Interviewer: What is the target, and where does the binder sit?

Designer: It is an HPt domain-containing protein from Flavobacteriales, possibly one domain of it. An 89-residue minibinder lies against a mostly helical site. All structures and binding effects here are computed, not measured.

Interviewer: The target sequence is: MVKTTYKHIDLNSLRENTFGNIPIEREIMHLFIDMVEDYIAILDKELPNKNWQELYDATHKIKPNVSMFGIYSLESIIVELENSFRNEENLERIEETAYVVLCAFKEIKEEVQLELNSMQNE

The starting binder is: MTEEEKAILRAAKVIAYLVRAQGVKESADIMEMRLEEVKDLEKGGEFREKMLEEMEGYEGTNEEFLEKLAEAVHEVTGIPLEEVKEAIQ

A model of the two together, with the target as the first chain:
Amino acid sequence: MVKTTYKHIDLNSLRENTFGNIPIEREIMHLFIDMVEDYIAILDKELPNKNWQELYDATHKIKPNVSMFGIYSLESIIVELENSFRNEENLERIEETAYVVLCAFKEIKEEVQLELNSMQNE
Amino acid sequence: MTEEEKAILRAAKVIAYLVRAQGVKESADIMEMRLEEVKDLEKGGEFREKMLEEMEGYEGTNEEFLEKLAEAVHEVTGIPLEEVKEAIQ
């Protein structure tokens, strides 16, 4: 085992799917960081505005990253949040759930940035 | 699943991710790199040819491209279409 365990991400899926191709992994990690930054911005802006469609669309778009980066702890909660936005259900808890997801993605972005830095210094 | 079928499915998963993240046009260079990695396999070469044809002048939606991707994997490998769609989701 070459790398330490992260709190949220498990890079085994990414490495298997890219056949260990470091340049492709880096490209995907840069795309991930951009998509997460966009998602965080949308949550911050649109939750107070209750723009459920925009929130749904953004949550739907971020979902493939959960499987690609092995973020298994978020699998259930991201689907719950997506459904709540789509159906406008569980509104009394929707902001709390979204905040949990938002805070998790801030931490996840830091983990991917650390991995990117470690790949460049090797 | 054979090792060839696994390799094709893994290439398809990356292609699907890139298309969702940035679209077909922006993904073309990396998609071609992924397709090149399977070109020397019997079914992988066929998969590559199908995907290069679909990418040529593509002007549809991302969702339509992903349907074509899933169909290409199914046609080449025989993996049931629903299993392919689940895998590249």

What comes of arginine in place of the binder's Lys13 and Ala21, with isoleucine in place of Glu37?

Designer: Lys13 meets target Asn17, Ala21 meets target Met35, and Glu37 hydrogen-bonds to target Asn21. The candidate is predicted to be very harmful. No reliable pose emerges, so contacts cannot explain why.

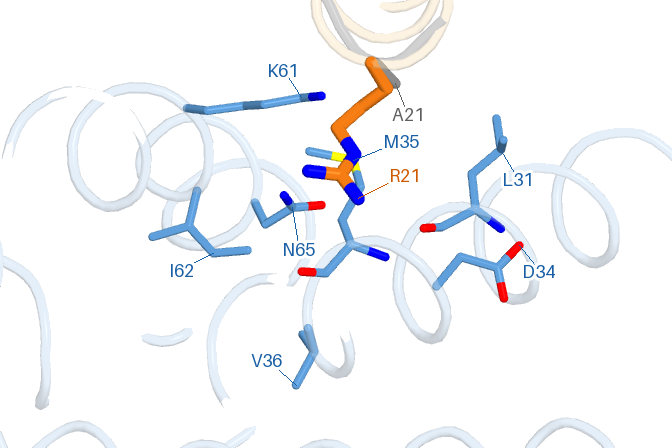
Arginine (orange) in place of Ala21 (gray), overlaid on the baseline pose near target Met35 and Asn65 (blue). In every panel, a dashed line is a polar contact in that particular model; the text goes by what most predictions agree on, which may be fewer bonds.

Interviewer: And asparagine in place of Val14, with aspartate in place of Glu37?

Designer: The originals contact target Asn17 and Asn21, respectively. This pair is predicted to diminish binding sharply, leaving the pose uncertain. Lost nonpolar packing or shorter reach could be responsible.

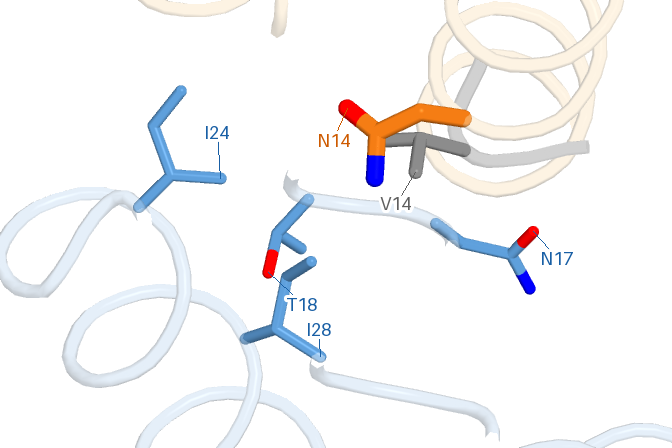
Asparagine in place of Val14, near target Asn17 and Thr18.

Interviewer: What about valine in place of Arg10 and Ile30, plus lysine in place of Leu18?

Designer: Arg10 rests against target Asn17 and Phe19, and Ile30 against target Ile24 and Glu27; Leu18 grazes target Ile28 and Leu31. These substitutions are predicted to be harmful. The binder shifts: Val10 meets target Thr18, Phe19 and Ile24, and Lys18 meets target Leu31, but binder positions 14, 22, 30 and 33 lose packing, perhaps outweighing those gains.

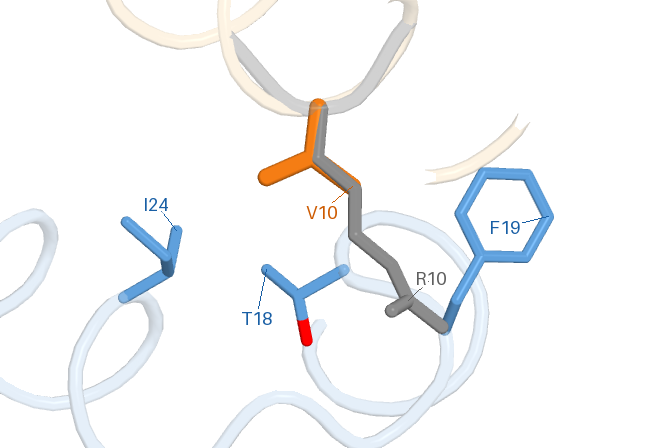
Valine in place of Arg10 near target Thr18, Phe19 and Ile24, with the old binder overlaid on the new pose.

Interviewer: How about glycine in place of Arg10 and glutamate in place of Lys43?

Designer: Arg10 touches target Asn17 and Phe19; Lys43, on the third helix, has no lasting target contact. The pair is predicted to boost binding greatly and becomes the baseline. Gly10 only brushes target Asn17, Glu43 stays uninvolved, and binder Glu37 gains packing against target Asn21. Less bulk may let the helices settle, but neither substitution is tested alone.

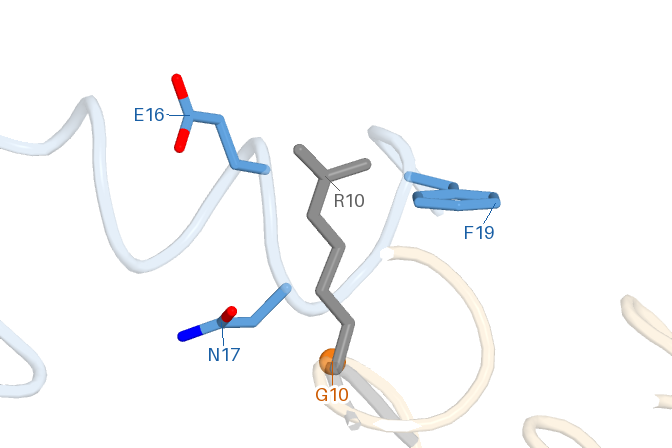
Glycine in place of Arg10, near target Asn17 and Phe19.

Interviewer: And valine in place of Ala7?

Designer: That first-helix alanine lies against target Phe19, a loop residue. Replacing it is predicted to be very harmful. Valine keeps that contact, but binder Val14, Tyr17 and Ile30 lose some packing, suggesting that the branched side chain props the helix away.

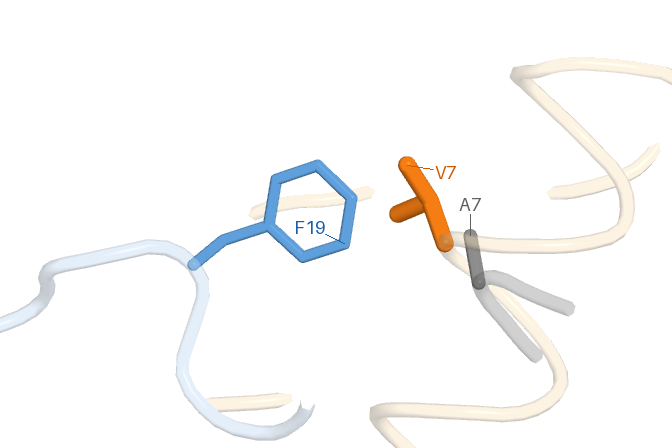
Valine in place of Ala7, beside target Phe19.

Interviewer: What of leucine in place of Gly10 and methionine in place of Tyr17?

Designer: Gly10 skims target Asn17. Tyr17 hydrogen-bonds to target Asn65 amid target Ile28, Leu31, Met35 and Met68. The candidate is predicted to diminish binding greatly. The pose moves, with Leu10 reaching target Thr18, Asn21 and Ile24. Met17 retains some packing but loses the hydrogen bond, a plausible cost.

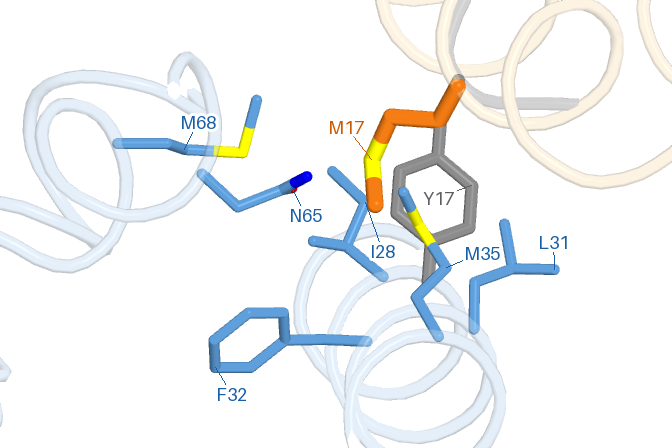
Methionine in place of Tyr17 near target Ile28, Asn65 and Met68, with the old binder overlaid on the new pose.

Interviewer: And isoleucine in place of Arg34?

Designer: From the second helix, Arg34 hydrogen-bonds to the backbone of target Asn17 and touches target Thr18 and Ile24. The substitution is predicted to be helpful and joins the baseline. Isoleucine keeps the packing without the bond, while binder Ala11 and Val38 reach target Phe19. A compact hydrophobic side chain apparently suits this largely nonpolar patch.

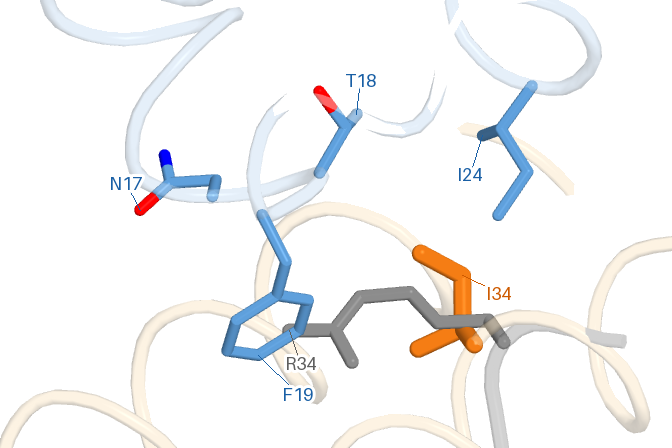
Isoleucine in place of Arg34, near target Thr18, Phe19 and Ile24.

Interviewer: What about glycine in place of Ala7, with glutamate in place of Lys13 and Tyr17?

Designer: Ala7 contacts target Phe19, Lys13 grazes target Asn17 and Met68, and Tyr17 spans target Ile28, Pro64, Asn65 and Met68. Together the substitutions are predicted to be very harmful. Glu13 remains peripheral and Gly7 loosens. Glu17 still bonds to target Asn65 but packs less, so that bond alone seems insufficient.

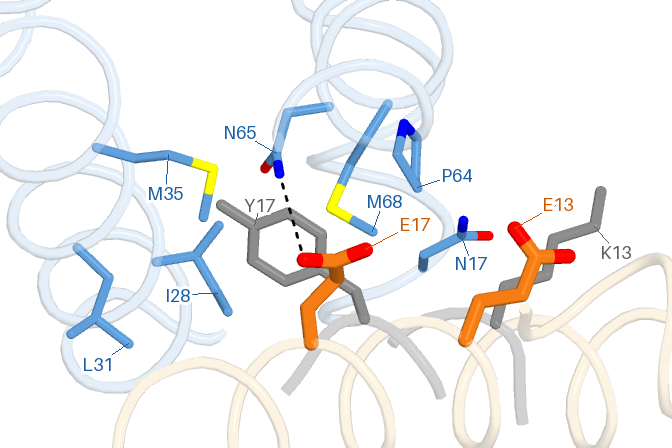
Glutamate in place of Tyr17 and Lys13, near target Asn17, Asn65 and Met68.

Interviewer: And isoleucine in place of Tyr17, glutamate in place of Gln22 and valine in place of Glu37?

Designer: Tyr17 and Glu37 hydrogen-bond to target Asn65 and Asn21, respectively; Gln22 touches target Leu31. This candidate is predicted to diminish binding severely. Without a dependable pose the cause is unclear, though neither hydrophobic replacement can make those bonds.

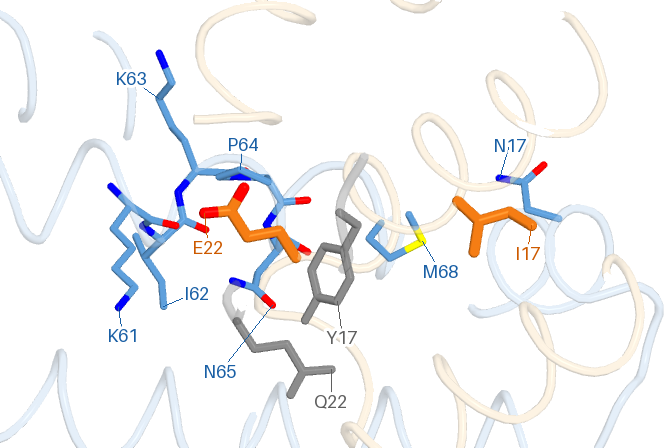
Isoleucine in place of Tyr17 and glutamate in place of Gln22, overlaid on the baseline pose near target Asn65 and Met68.

Interviewer: How about methionine in place of Gly10, threonine in place of Tyr17 and aspartate in place of Gln22?

Designer: The originals sit by target Asn17, Asn65 and Leu31, respectively. The combination is predicted to be highly harmful. Met10 gains target Glu16, Asn17 and Phe19, but Thr17 hardly reaches the surface, and Asp22 approaches target Glu27. Lost ring packing and charge repulsion may both contribute.

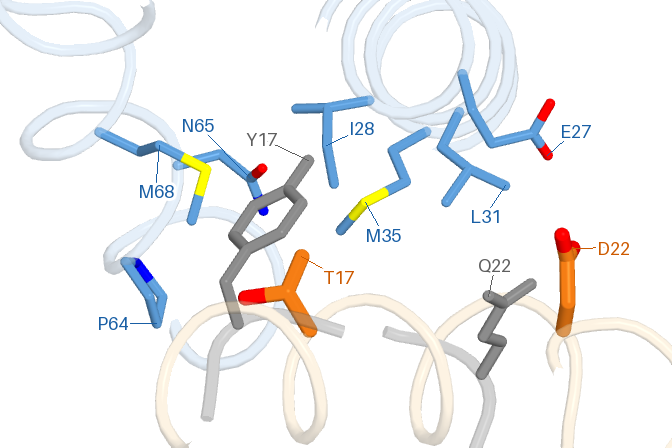
Threonine in place of Tyr17 and aspartate in place of Gln22, near target Glu27, Leu31 and Asn65.

Interviewer: What of asparagine in place of Gly10, glutamate in place of Val14 and lysine in place of Glu37?

Designer: Gly10 and Val14 lie by target Asn17; Glu37 engages target Phe19 and Asn21. These substitutions are predicted to diminish binding steeply. No trustworthy pose results, so a penalty for burying Glu14's charge is only a guess.

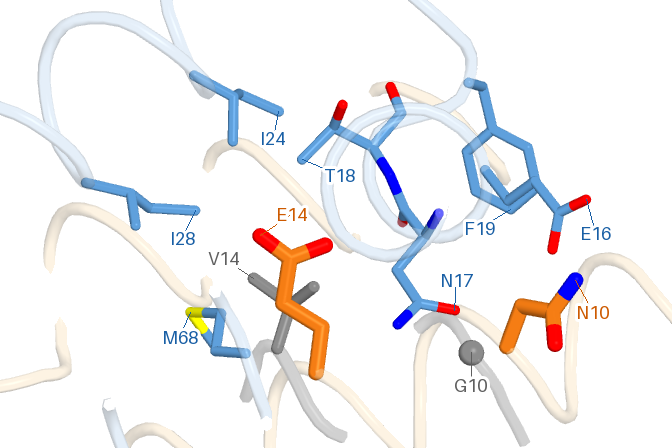
Glutamate in place of Val14 and asparagine in place of Gly10, near target Asn17 and Thr18.

Interviewer: And arginine in place of Gly10, serine in place of Arg20 and tyrosine in place of Ile30?

Designer: Gly10 brushes target Asn17, Arg20 grazes target Pro64, and Ile30 contacts target Ile24 and Glu27. The trio is predicted to boost binding and becomes the baseline. Arg10 regains target Asn17 and Phe19, Ser20 skims target Lys61, and Tyr30 keeps isoleucine's partners. Binder Lys13 now hydrogen-bonds to target Ser67 and touches target Met68. Broader coverage may help, though no single substitution can be credited.

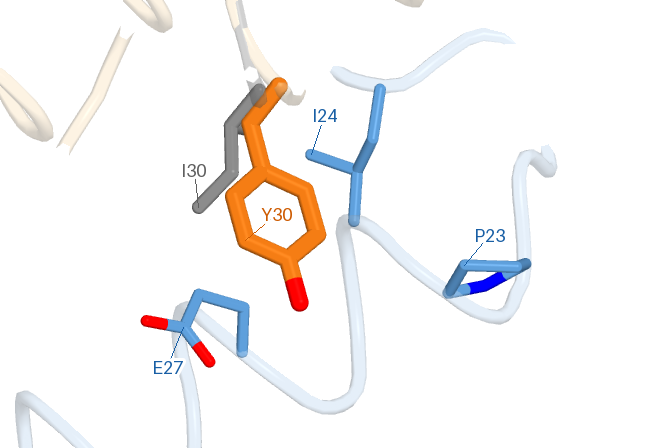
Tyrosine in place of Ile30, near target Pro23, Ile24 and Glu27.

Interviewer: What about glutamate in place of Arg10 and tryptophan in place of Val38?

Designer: Both originals touch target Phe19. The pair is predicted to be very harmful. Trp38 keeps that contact, Glu10 loses it, and binder Lys13 loses its hydrogen bond. Repulsion from target Glu16 or tryptophan's bulk might explain this.

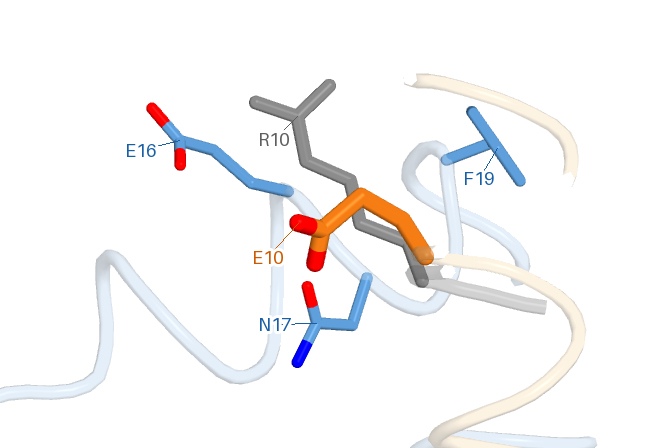
Glutamate in place of Arg10, near target Glu16, Asn17 and Phe19.

Interviewer: And alanine in place of Tyr17, asparagine in place of Leu18 and leucine in place of Ile34?

Designer: Tyr17 covers the patch around target Asn65, Leu18 grazes target Glu27, Ile28 and Leu31, and Ile34 meets target Thr18, Phe19 and Ile24. The candidate is predicted to diminish binding greatly. Ala17 merely brushes target Met68, Asn18 stays marginal, and Leu34 loses target Thr18. The missing ring is the likeliest cause.

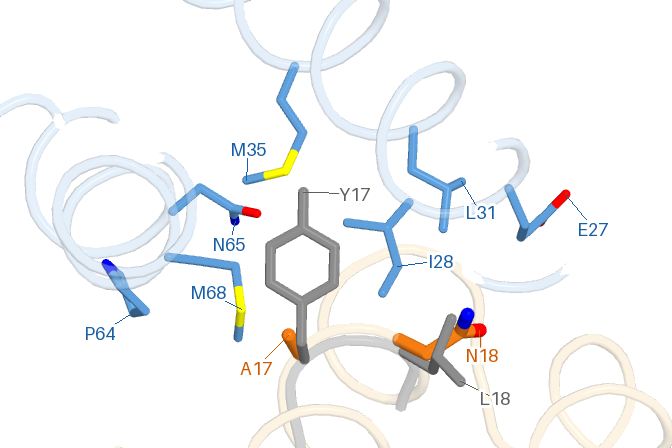
Alanine in place of Tyr17 and asparagine in place of Leu18, near target Ile28, Asn65 and Met68.

Interviewer: How about leucine in place of Val14 and asparagine in place of Tyr30?

Designer: Val14 contacts target Asn17 and Thr18; Tyr30 covers target Ile24 and Glu27. This is predicted to be strongly harmful. Leu14 reaches target Thr18, Ile24, Ile28 and Met68, but binder Ala7 and Ile34 lose packing, and Asn30 scarcely touches the target. Leucine may act as a wedge while asparagine leaves a gap.

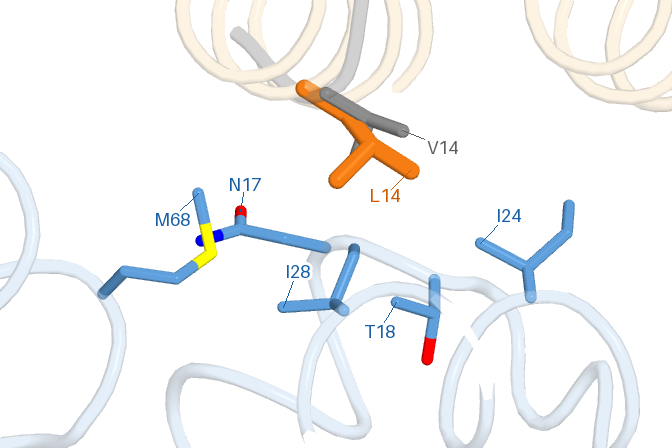
Leucine in place of Val14, near target Thr18, Ile24, Ile28 and Met68.

Interviewer: And aspartate in place of Glu26, leucine in place of Ile34 and glutamine in place of Glu37?

Designer: Glu26 has no stable target partner; Ile34 and Glu37 share target Phe19, and Glu37 bonds to target Asn21. The candidate is predicted to be harmless, with binding about unchanged, so the baseline stays. Asp26 remains uninvolved. Leu34 loses target Thr18 and Gln37 loses the bond, but both retain target Phe19, which may suffice.

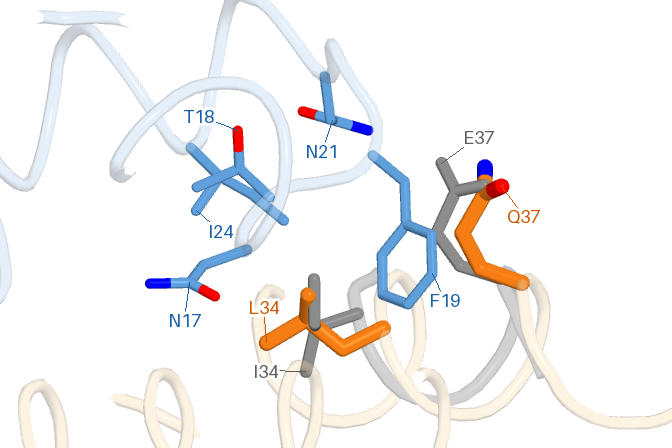
Leucine in place of Ile34 and glutamine in place of Glu37, near target Phe19, Asn21 and Ile24.

Interviewer: Which design comes out best?

Designer: The one carrying Ser20, Tyr30, Ile34 and Glu43, with Arg10 restored, is predicted to bind far better than the start. Its sequence is: MTEEEKAILRAAKVIAYLVSAQGVKESADYMEMILEEVKDLEEGGEFREKMLEEMEGYEGTNEEFLEKLAEAVHEVTGIPLEEVKEAIQ

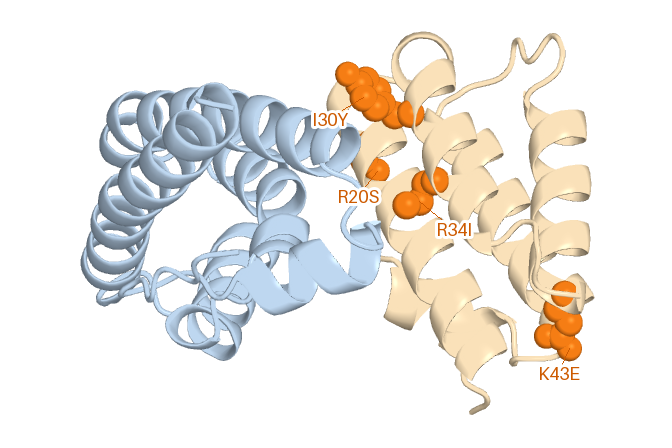
The final complex, with the target pale blue, the binder pale orange and side chains differing from the start as orange spheres.

Interviewer: What does this target want from a binder?

Designer: On the binder's first helix, the predictions favor Tyr17, combining a hydrogen bond to target Asn65 with broad hydrophobic packing. They also favor small Ala7 against target Phe19 and compact Val14, supported by the long, basic Arg10 and Lys13. On the second helix, they favor a large side chain at 30 over target Ile24, isoleucine or leucine at 34, and glutamate or glutamine at 37. They argue against valine at 7 and, less certainly because those substitutions come in groups, against replacing Tyr17, making position 14 polar or larger, or putting acids at 10 or 22.